The starting design is an 82-residue minibinder for a DUF1311 domain-containing protein from Alphaproteobacteria. The structures and outcomes described here are a model's predictions and have not been verified by experiment.

Target sequence: MLRFLLPALFFLPMPVLAQDVDCANAMAQRDLNICAEQDWQEADVGLNRAYQETLAKMKAIDADLPPALQGAETALRTAQRAWITYRDAHCSASGFRVRGGSAEPLLIYGCLRQTTIDRTEELLELTEF

Starting binder: MSYMDRVPPTPIGYIIFLFDFASMLDANVDDERFDDVTLDELRDAAEKVIAGVEKSEVPGDPSGQERRAVAQKVLDYVASLE

The predicted pose of the binder on its target:
Amino acid sequence: MLRFLLPALFFLPMPVLAQDVDCANAMAQRDLNICAEQDWQEADVGLNRAYQETLAKMKAIDADLPPALQGAETALRTAQRAWITYRDAHCSASGFRVRGGSAEPLLIYGCLRQTTIDRTEELLELTEF
Amino acid sequence: MSYMDRVPPTPIGYIIFLFDFASMLDANVDDERFDDVTLDELRDAAEKVIAGVEKSEVPGDPSGQERRAVAQKVLDYVASLE
Repeated sequence: MLRFLLPALFFLPMPVLAQDVDCANAMAQRDLNICAEQDWQEADVGLNRAYQETLAKMKAIDADLPPALQGAETALRTAQRAWITYRDAHCSASGFRVRGGSAEPLLIYGCLRQTTIDRTEELLELTEF
Repeated sequence: MSYMDRVPPTPIGYIIFLFDFASMLDANVDDERFDDVTLDELRDAAEKVIAGVEKSEVPGDPSGQERRAVAQKVLDYVASLE
């Protein structure tokens, strides 16, 4: 009974040591891929902040409209869901330049980062009216 | 602001830039994003990527081959214009 449990524990996947990489000095492809994902995660934080600001703006617009003319919040939420679908498909396609190669994750995460930054700028522009 | 001002001055930024530029070369299209990129900037990015590959090289590990190949393609393009 104990011997069965010990072999099963050895077969569990090792936790990803994602935060062990020194991204300031990354040079190996594995480390570059990890750091490219982290760069996208940082951009994603900025997007989530911009989205909440834009969402608040759209809610304020709706609050000043008659019910029959409301829809700003719904339009924003719908646009954001469609954008996520677009982002994921577009960046998957972009990775096909090196499909199955060790650099594929780097290119995908680089694409995810840039599209996320671009979307953040678009969202913040909506808060300016 | 030039295209290169928007590229992160990091190994990842240069690698992605080179792959995007090489994709334009392979498609034989005019991509106006790169209109203000100079030959010196292309060479500099490519040389930095190659240097990073050489510093991380381990015998029998092919993981740097794609980065080296794209950087060399861009260097060959630069040489063809000089």

The binder's first helix lays Ile12, Ile15, Ile16 and Phe19 against a nonpolar target surface that includes Leu32, Leu106 and Leu107. Further along that helix, Asp20 forms a salt bridge and Ser23 a hydrogen bond with target Arg97. Binder Lys55 and Ser56 meet target Met27, while Ser63, Glu66 and Arg67 in the third helix hydrogen-bond around target Met27, Gln29 and Ser102. Every replacement is made in the binder and judged against the parent sequence, meaning the best design up to that point.

Is this binder improved by Pro8Tyr, Ile15Trp and Arg67Leu together? It appears not; predicted binding worsens greatly. The model cannot place the variant reliably, so its contacts are unknown. Tryptophan adds bulk where Ile15 fitted against target Leu32 and Leu106, leucine cannot make Arg67's side-chain hydrogen bonds, and tyrosine changes a loop near target Arg113. Any of these could be responsible.

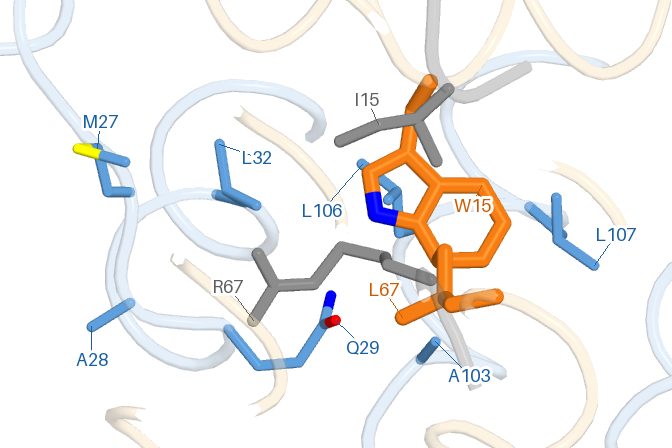
Arg67Leu and Ile15Trp near target Met27, Gln29, Leu32 and Leu106, with old side chains in gray, new ones in orange and target residues in blue. In every panel, a dashed line is a polar contact in that particular model; the description keeps to bonds found in a majority of the models.

Does combining Pro11Ile, Ile15Val and Phe19Val weaken binding? Yes, the model predicts a large loss. In the first helix, Ile11 rests against target Leu32, but position 15 lets go of that leucine and position 19 lets go of target Val98. Binder Ser63 also loses its hydrogen bond to target Ser102. Thinner nonpolar packing is a plausible cause, though no single replacement can be blamed.

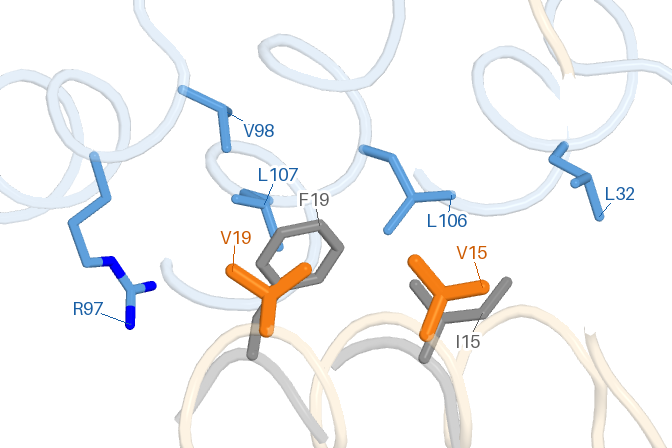
Phe19Val and Ile15Val beside target Leu32, Val98, Leu106 and Leu107.

Does binding survive Pro59Ala intact? Yes, and it is predicted to improve. Neither residue at this loop position makes lasting contact with the target, so the effect is presumably indirect, with a less constrained loop settling differently. Binder Asp61 now touches target Ala28, Ser63 trades its hydrogen bond with target Ser102 for one to the backbone of target Gln29, and Ser56 loses its bond to target Met27. Ala59 joins the parent sequence.

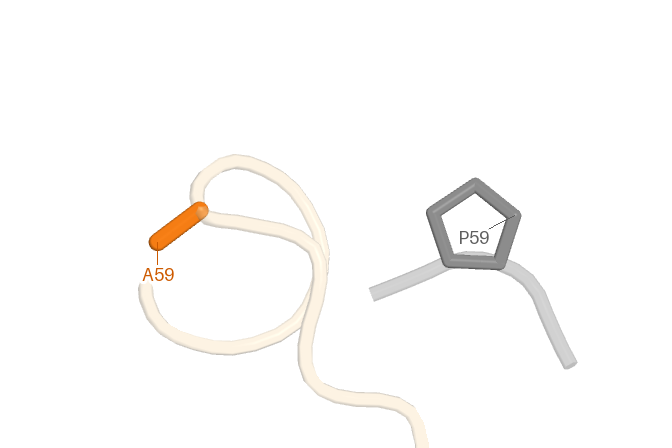
Pro59Ala, with the earlier binder superimposed on the variant's pose and no target residue near enough to draw.

Does the variant with Asp20Arg, Gly52Ser and Glu66Met show enhanced affinity over the parent sequence? No, its predicted affinity is greatly diminished, and no dependable pose emerges. Arg20 puts a positive charge where aspartate paired with target Arg97, and methionine lacks the carboxylate that Glu66 offered around target Ser102. Gly52, in the second helix, had no persistent contact. Charge repulsion is a reasonable suspect, but this trial does not isolate it.

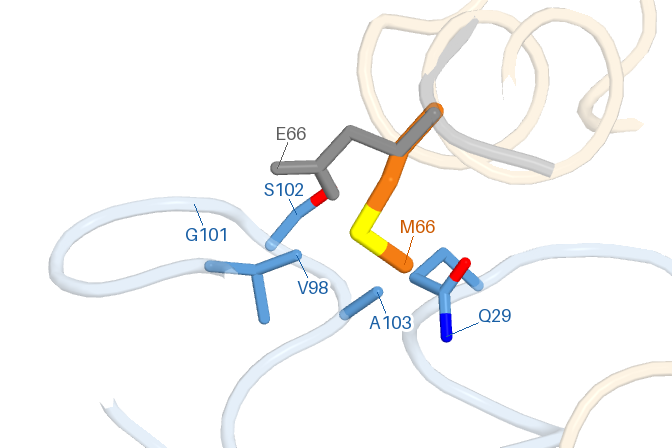
Glu66Met near target Gly101, Ser102 and Ala103, with the variant superimposed on the earlier design's pose.

True or false: compared with the parent sequence, Ile16Val, Asp20Lys and Arg67Ala together change binding very little. False; predicted binding deteriorates sharply, and the variant's placement is too uncertain to read. Position 20 again turns positive opposite target Arg97. Valine also shortens a side chain that only grazed target Leu106, and alanine removes Arg67's reach to target Met27, Gln29 and Leu32. The result fits a preference for aspartate at 20 without proving it.

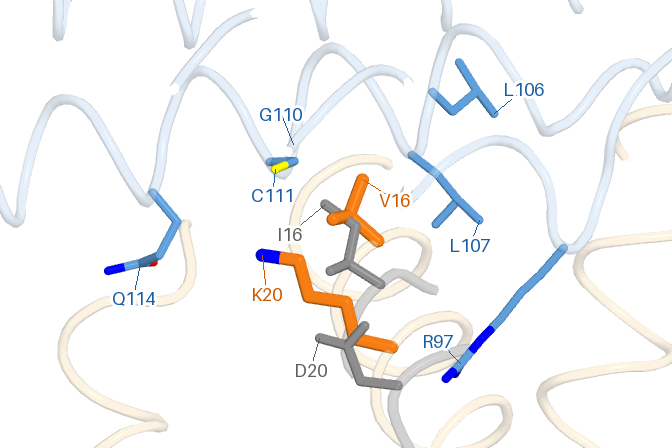
Ile16Val and Asp20Lys with target Arg97, Leu106, Leu107 and Gly110.

Is this binder improved by Lys55Arg, Asp61Glu and Arg67Gln? It appears not; modelled binding worsens. The first two keep their charges, yet they lose contact with target Met27 and Ala28, respectively. Gln67 keeps the hydrogen bond to the backbone of target Met27 but no longer reaches target Gln29 or Leu32. Binder Ser23 also loses its bond to target Arg97. New packing by binder Pro11 and Ile15 against target Met27 seems not to compensate.

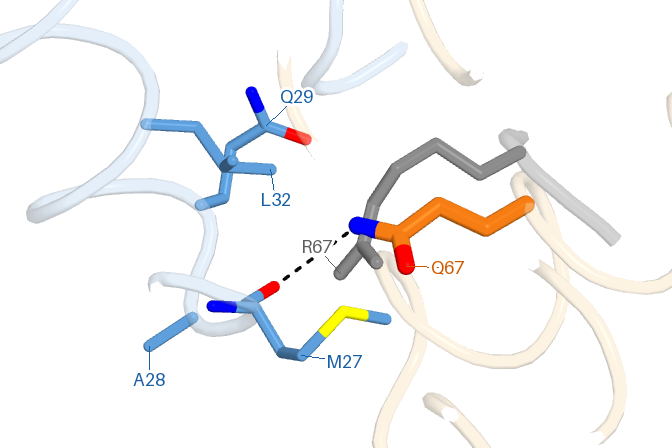
Arg67Gln beside target Met27, Ala28, Gln29 and Leu32.

Does Ile12Ala weaken binding? No, it is predicted to strengthen it. Isoleucine in the first helix touched target Leu32, Cys35 and Ala36, whereas alanine keeps only Leu32. Meanwhile, Arg6 in the preceding loop gains salt bridges to target Asp118 and Glu121 and a backbone hydrogen bond to target Arg113. The smaller side chain may let this end of the binder settle closer, outweighing losses such as binder Phe19's contact with target Val98. Ala12 is carried forward.

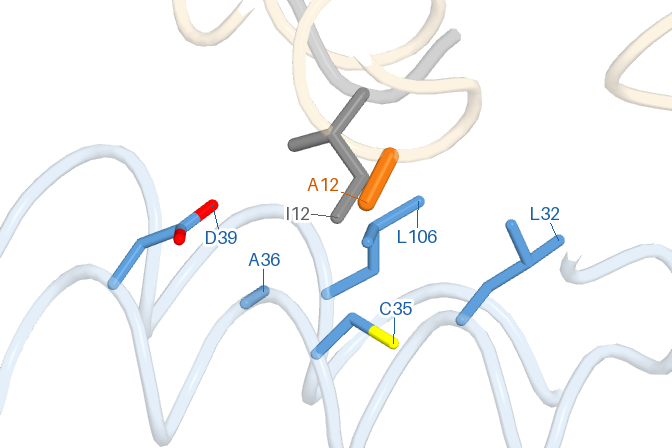
Ile12Ala facing target Leu32, Cys35, Ala36 and Asp39.

Does binding survive Pro8Tyr intact when it is the only replacement? No, it weakens in the model. In the parent sequence, this loop proline nestles against target Asp39 and Arg113. Tyrosine makes no lasting contact, and Arg6 loses its salt bridges and backbone hydrogen bond, although Glu66 gains packing around target Ala103. Proline's compact, rigid ring probably holds the loop where Arg6 can reach its partners.

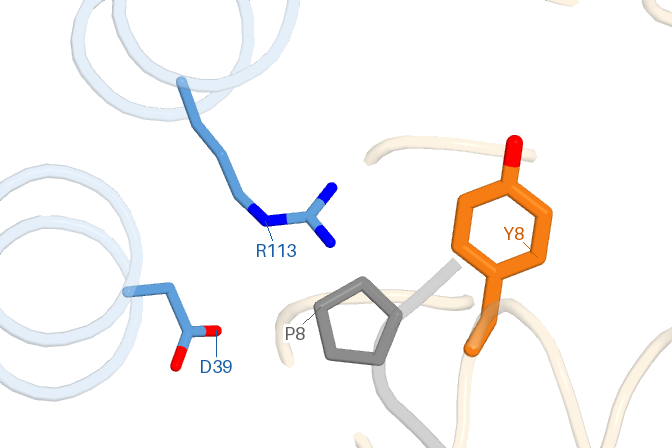
Pro8Tyr next to target Asp39 and Arg113.

Does the Lys55Gln variant show enhanced affinity over the parent sequence? No, the predicted affinity is comparable. Lysine in the second helix lay against target Met27, and glutamine only brushes it. Neither that contact nor the positive charge seems to contribute much, and the parent keeps Lys55.

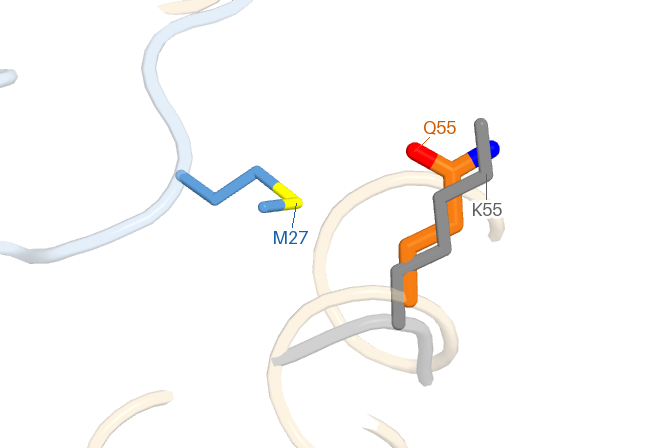
Lys55Gln beside target Met27.

True or false: compared with the parent sequence, Glu66Gln changes binding very little. True, according to the model. By now this third-helix glutamate only skims target Val98, Gly101, Ser102 and Ala103, and glutamine is similarly loose. With its original hydrogen bonds already gone, removing the charge apparently costs little. Glu66 stays.

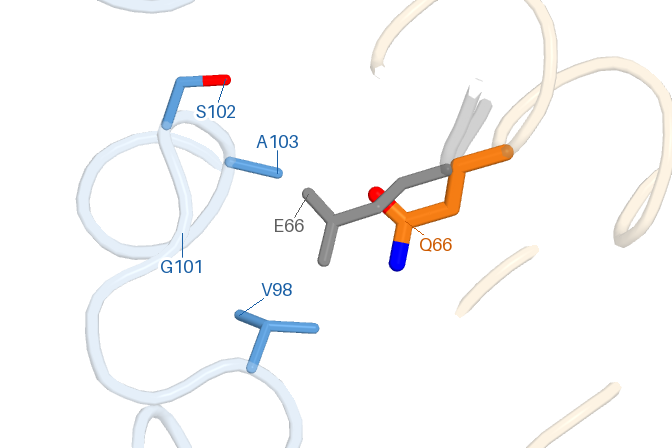
Glu66Gln near target Val98, Gly101, Ser102 and Ala103.

Is this binder improved by Pro11Arg? It appears not; predicted binding is much worse. Proline, at the start of the first helix, sits against the target loop at Ala24, Asn25 and Ala26. Arginine shifts toward target Met27 and adds a backbone hydrogen bond to target Cys23, while binder Lys55 and Arg67 lose some packing. These contacts do not explain so large a drop. Proline's rigidity may matter here.

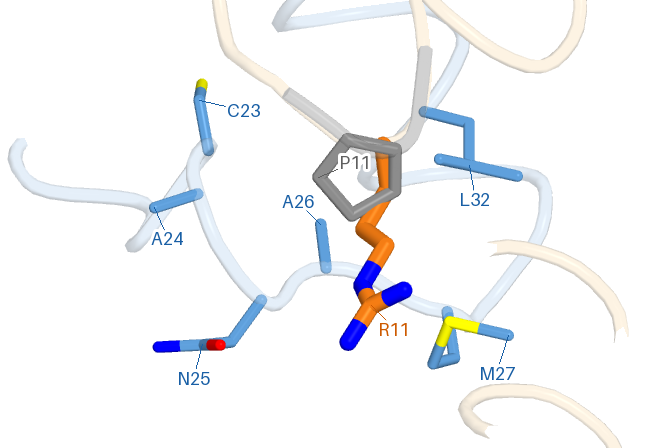
Pro11Arg along the target loop from Cys23 to Met27, with target Leu32.

Does the combination of Pro11Val, Phe19Gln and Arg67Met weaken binding? Yes, greatly, the model predicts. Val11 makes the same backbone bond to target Cys23 and also touches target Leu32. Gln19 keeps contact with target Leu107 but brings a polar group to a nonpolar surface. Met67 lies against target Met27 and Leu32 without arginine's hydrogen bonds, and binder Ser23 releases target Arg97. Losing Pro11 may again contribute, but the effects cannot be separated.

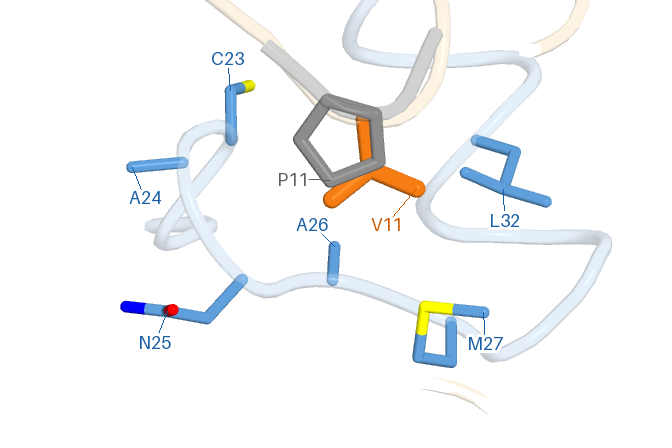
Pro11Val with target Cys23, Asn25, Ala26, Met27 and Leu32.

Does binding survive Ala12Ser intact? Yes, it is expected to remain intact. Serine touches target Leu32 just as alanine does. Set beside the result for isoleucine, this suggests that small size matters more at position 12 than a strictly nonpolar side chain. The parent retains Ala12.

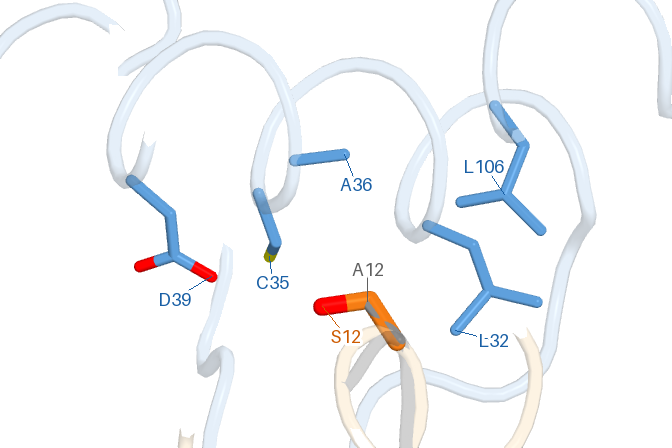
Ala12Ser facing target Leu32, Cys35 and Ala36.

Does the Lys55Glu variant show enhanced affinity over the parent sequence? No, computed affinity is comparable. Glutamate leans on target Met27 as lysine does, presumably through the carbon portion of its side chain. Positive, neutral and negative residues have now fared alike here, which suits a contact with an uncharged partner. Lys55 remains.

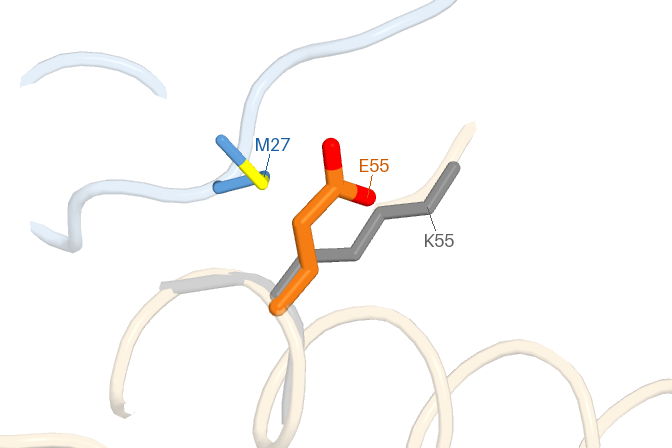
Lys55Glu beside target Met27.

True or false: compared with the parent sequence, Ile15Val, Asp30Pro and Ser63Asp together change binding very little. False; predicted binding improves. Val15 keeps target Leu106 but gives up Leu32, and loop position 30 stays out of contact. In the third helix, where serine only grazed target Gln29, Asp63 rests against it and hydrogen-bonds to target Ser102. Binder Pro11 and Val58 gain contact with target Met27 as Lys55 loses it. The new hydrogen bond is an attractive explanation, but the credit belongs to the set, and all three replacements enter the parent sequence.

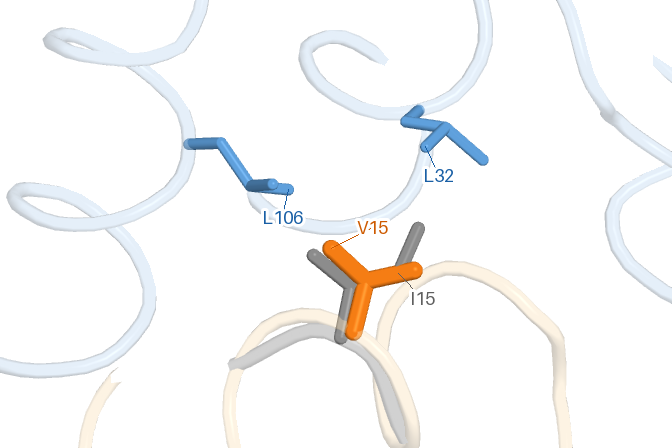
Ile15Val near target Leu32 and Leu106.

Is this binder improved by Asp63Leu? It appears not; modelled binding worsens greatly. Leucine is similar in shape and still touches target Gln29, but it cannot accept the hydrogen bond from target Ser102. As this is the only replacement, it is good evidence that aspartate's polar end suits the site.

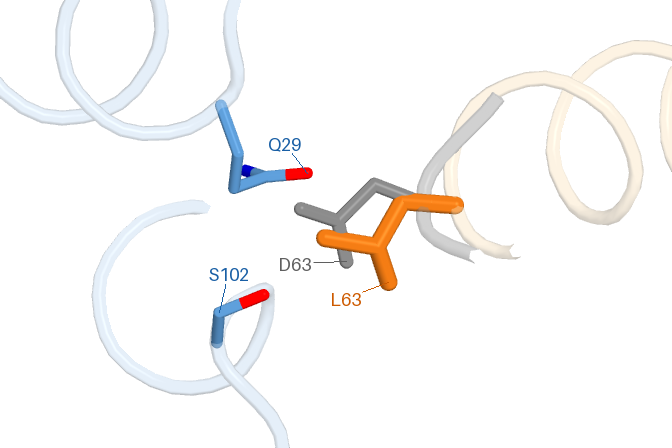
Asp63Leu with target Gln29 and Ser102.

Does Glu41Asp weaken binding? No, predicted binding looks unaffected. Neither residue at this second-helix position has sustained contact with the target, and the charge is preserved, so there is little to disturb. The parent keeps Glu41.

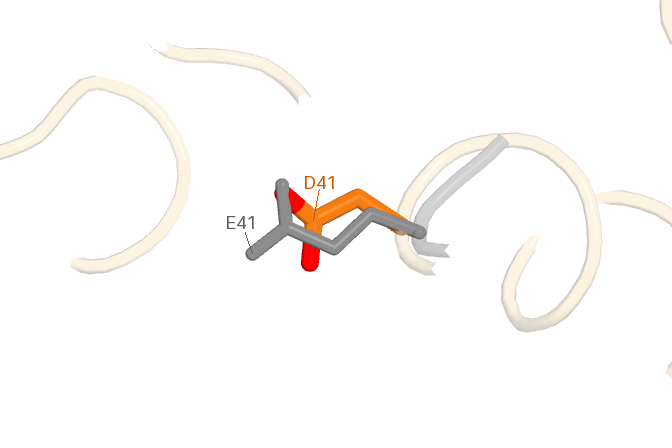
Glu41Asp, with no target residue close enough to draw.

Does binding survive Arg67Val intact? Yes, it is predicted to be essentially intact. Valine gives up arginine's hydrogen bonds to target Met27 and Gln29 and its contact with target Leu32. New packing may compensate, with binder Ala12 meeting target Cys35, Phe19 meeting target Ala103, and Val53 meeting target Met27. Arg67 stays, but it appears dispensable in this parent, which cautions against blaming it for the earlier combined losses.

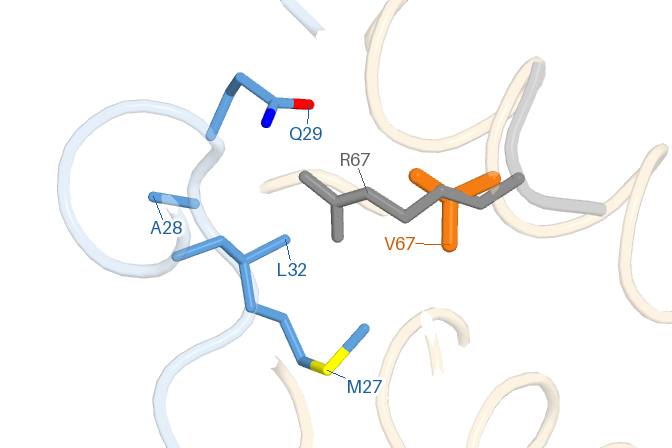
Arg67Val beside target Met27, Ala28, Gln29 and Leu32.

The best design overall carries Ile12Ala, Ile15Val, Asp30Pro, Pro59Ala and Ser63Asp. It is predicted to bind far better than the starting design, and its interface is modelled with confidence.

Final binder: MSYMDRVPPTPAGYVIFLFDFASMLDANVPDERFDDVTLDELRDAAEKVIAGVEKSEVAGDPDGQERRAVAQKVLDYVASLE

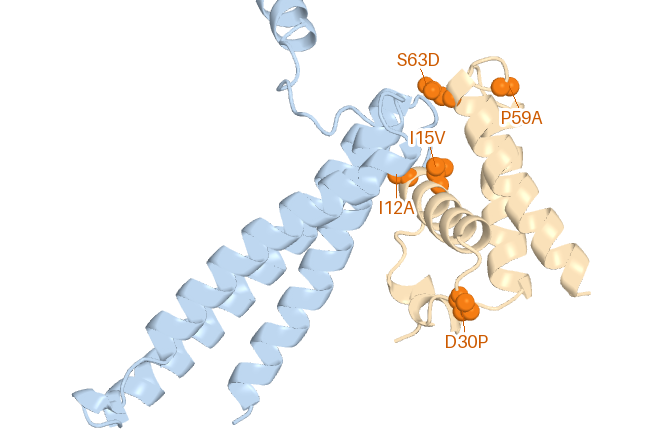
The final complex, with the target in pale blue, the binder in pale orange and side chains that differ from the start as orange spheres.

Against this target, the predictions favor a first helix that presents a small residue, alanine or serine, at position 12 to target Leu32. Nonpolar Val15, Ile16 and Phe19 cover target Leu106 and Leu107, while Asp20 and Ser23 engage target Arg97, though none of these was tested alone. Prolines are favored at binder positions 8 and 11, the former probably positioning Arg6 by target Asp118 and Glu121. Alanine is preferred to proline at loop position 59, and position 63 is well served by an aspartate that hydrogen-bonds to target Ser102. Binder positions 41, 55, 66 and 67 tolerate the single replacements tried.

The predictions argue against a bulky isoleucine at 12, replacing Pro8 or Pro11, and a nonpolar leucine at 63. More tentatively, they also disfavor a positive charge at 20, opposite target Arg97, and small or polar substitutes for Phe19.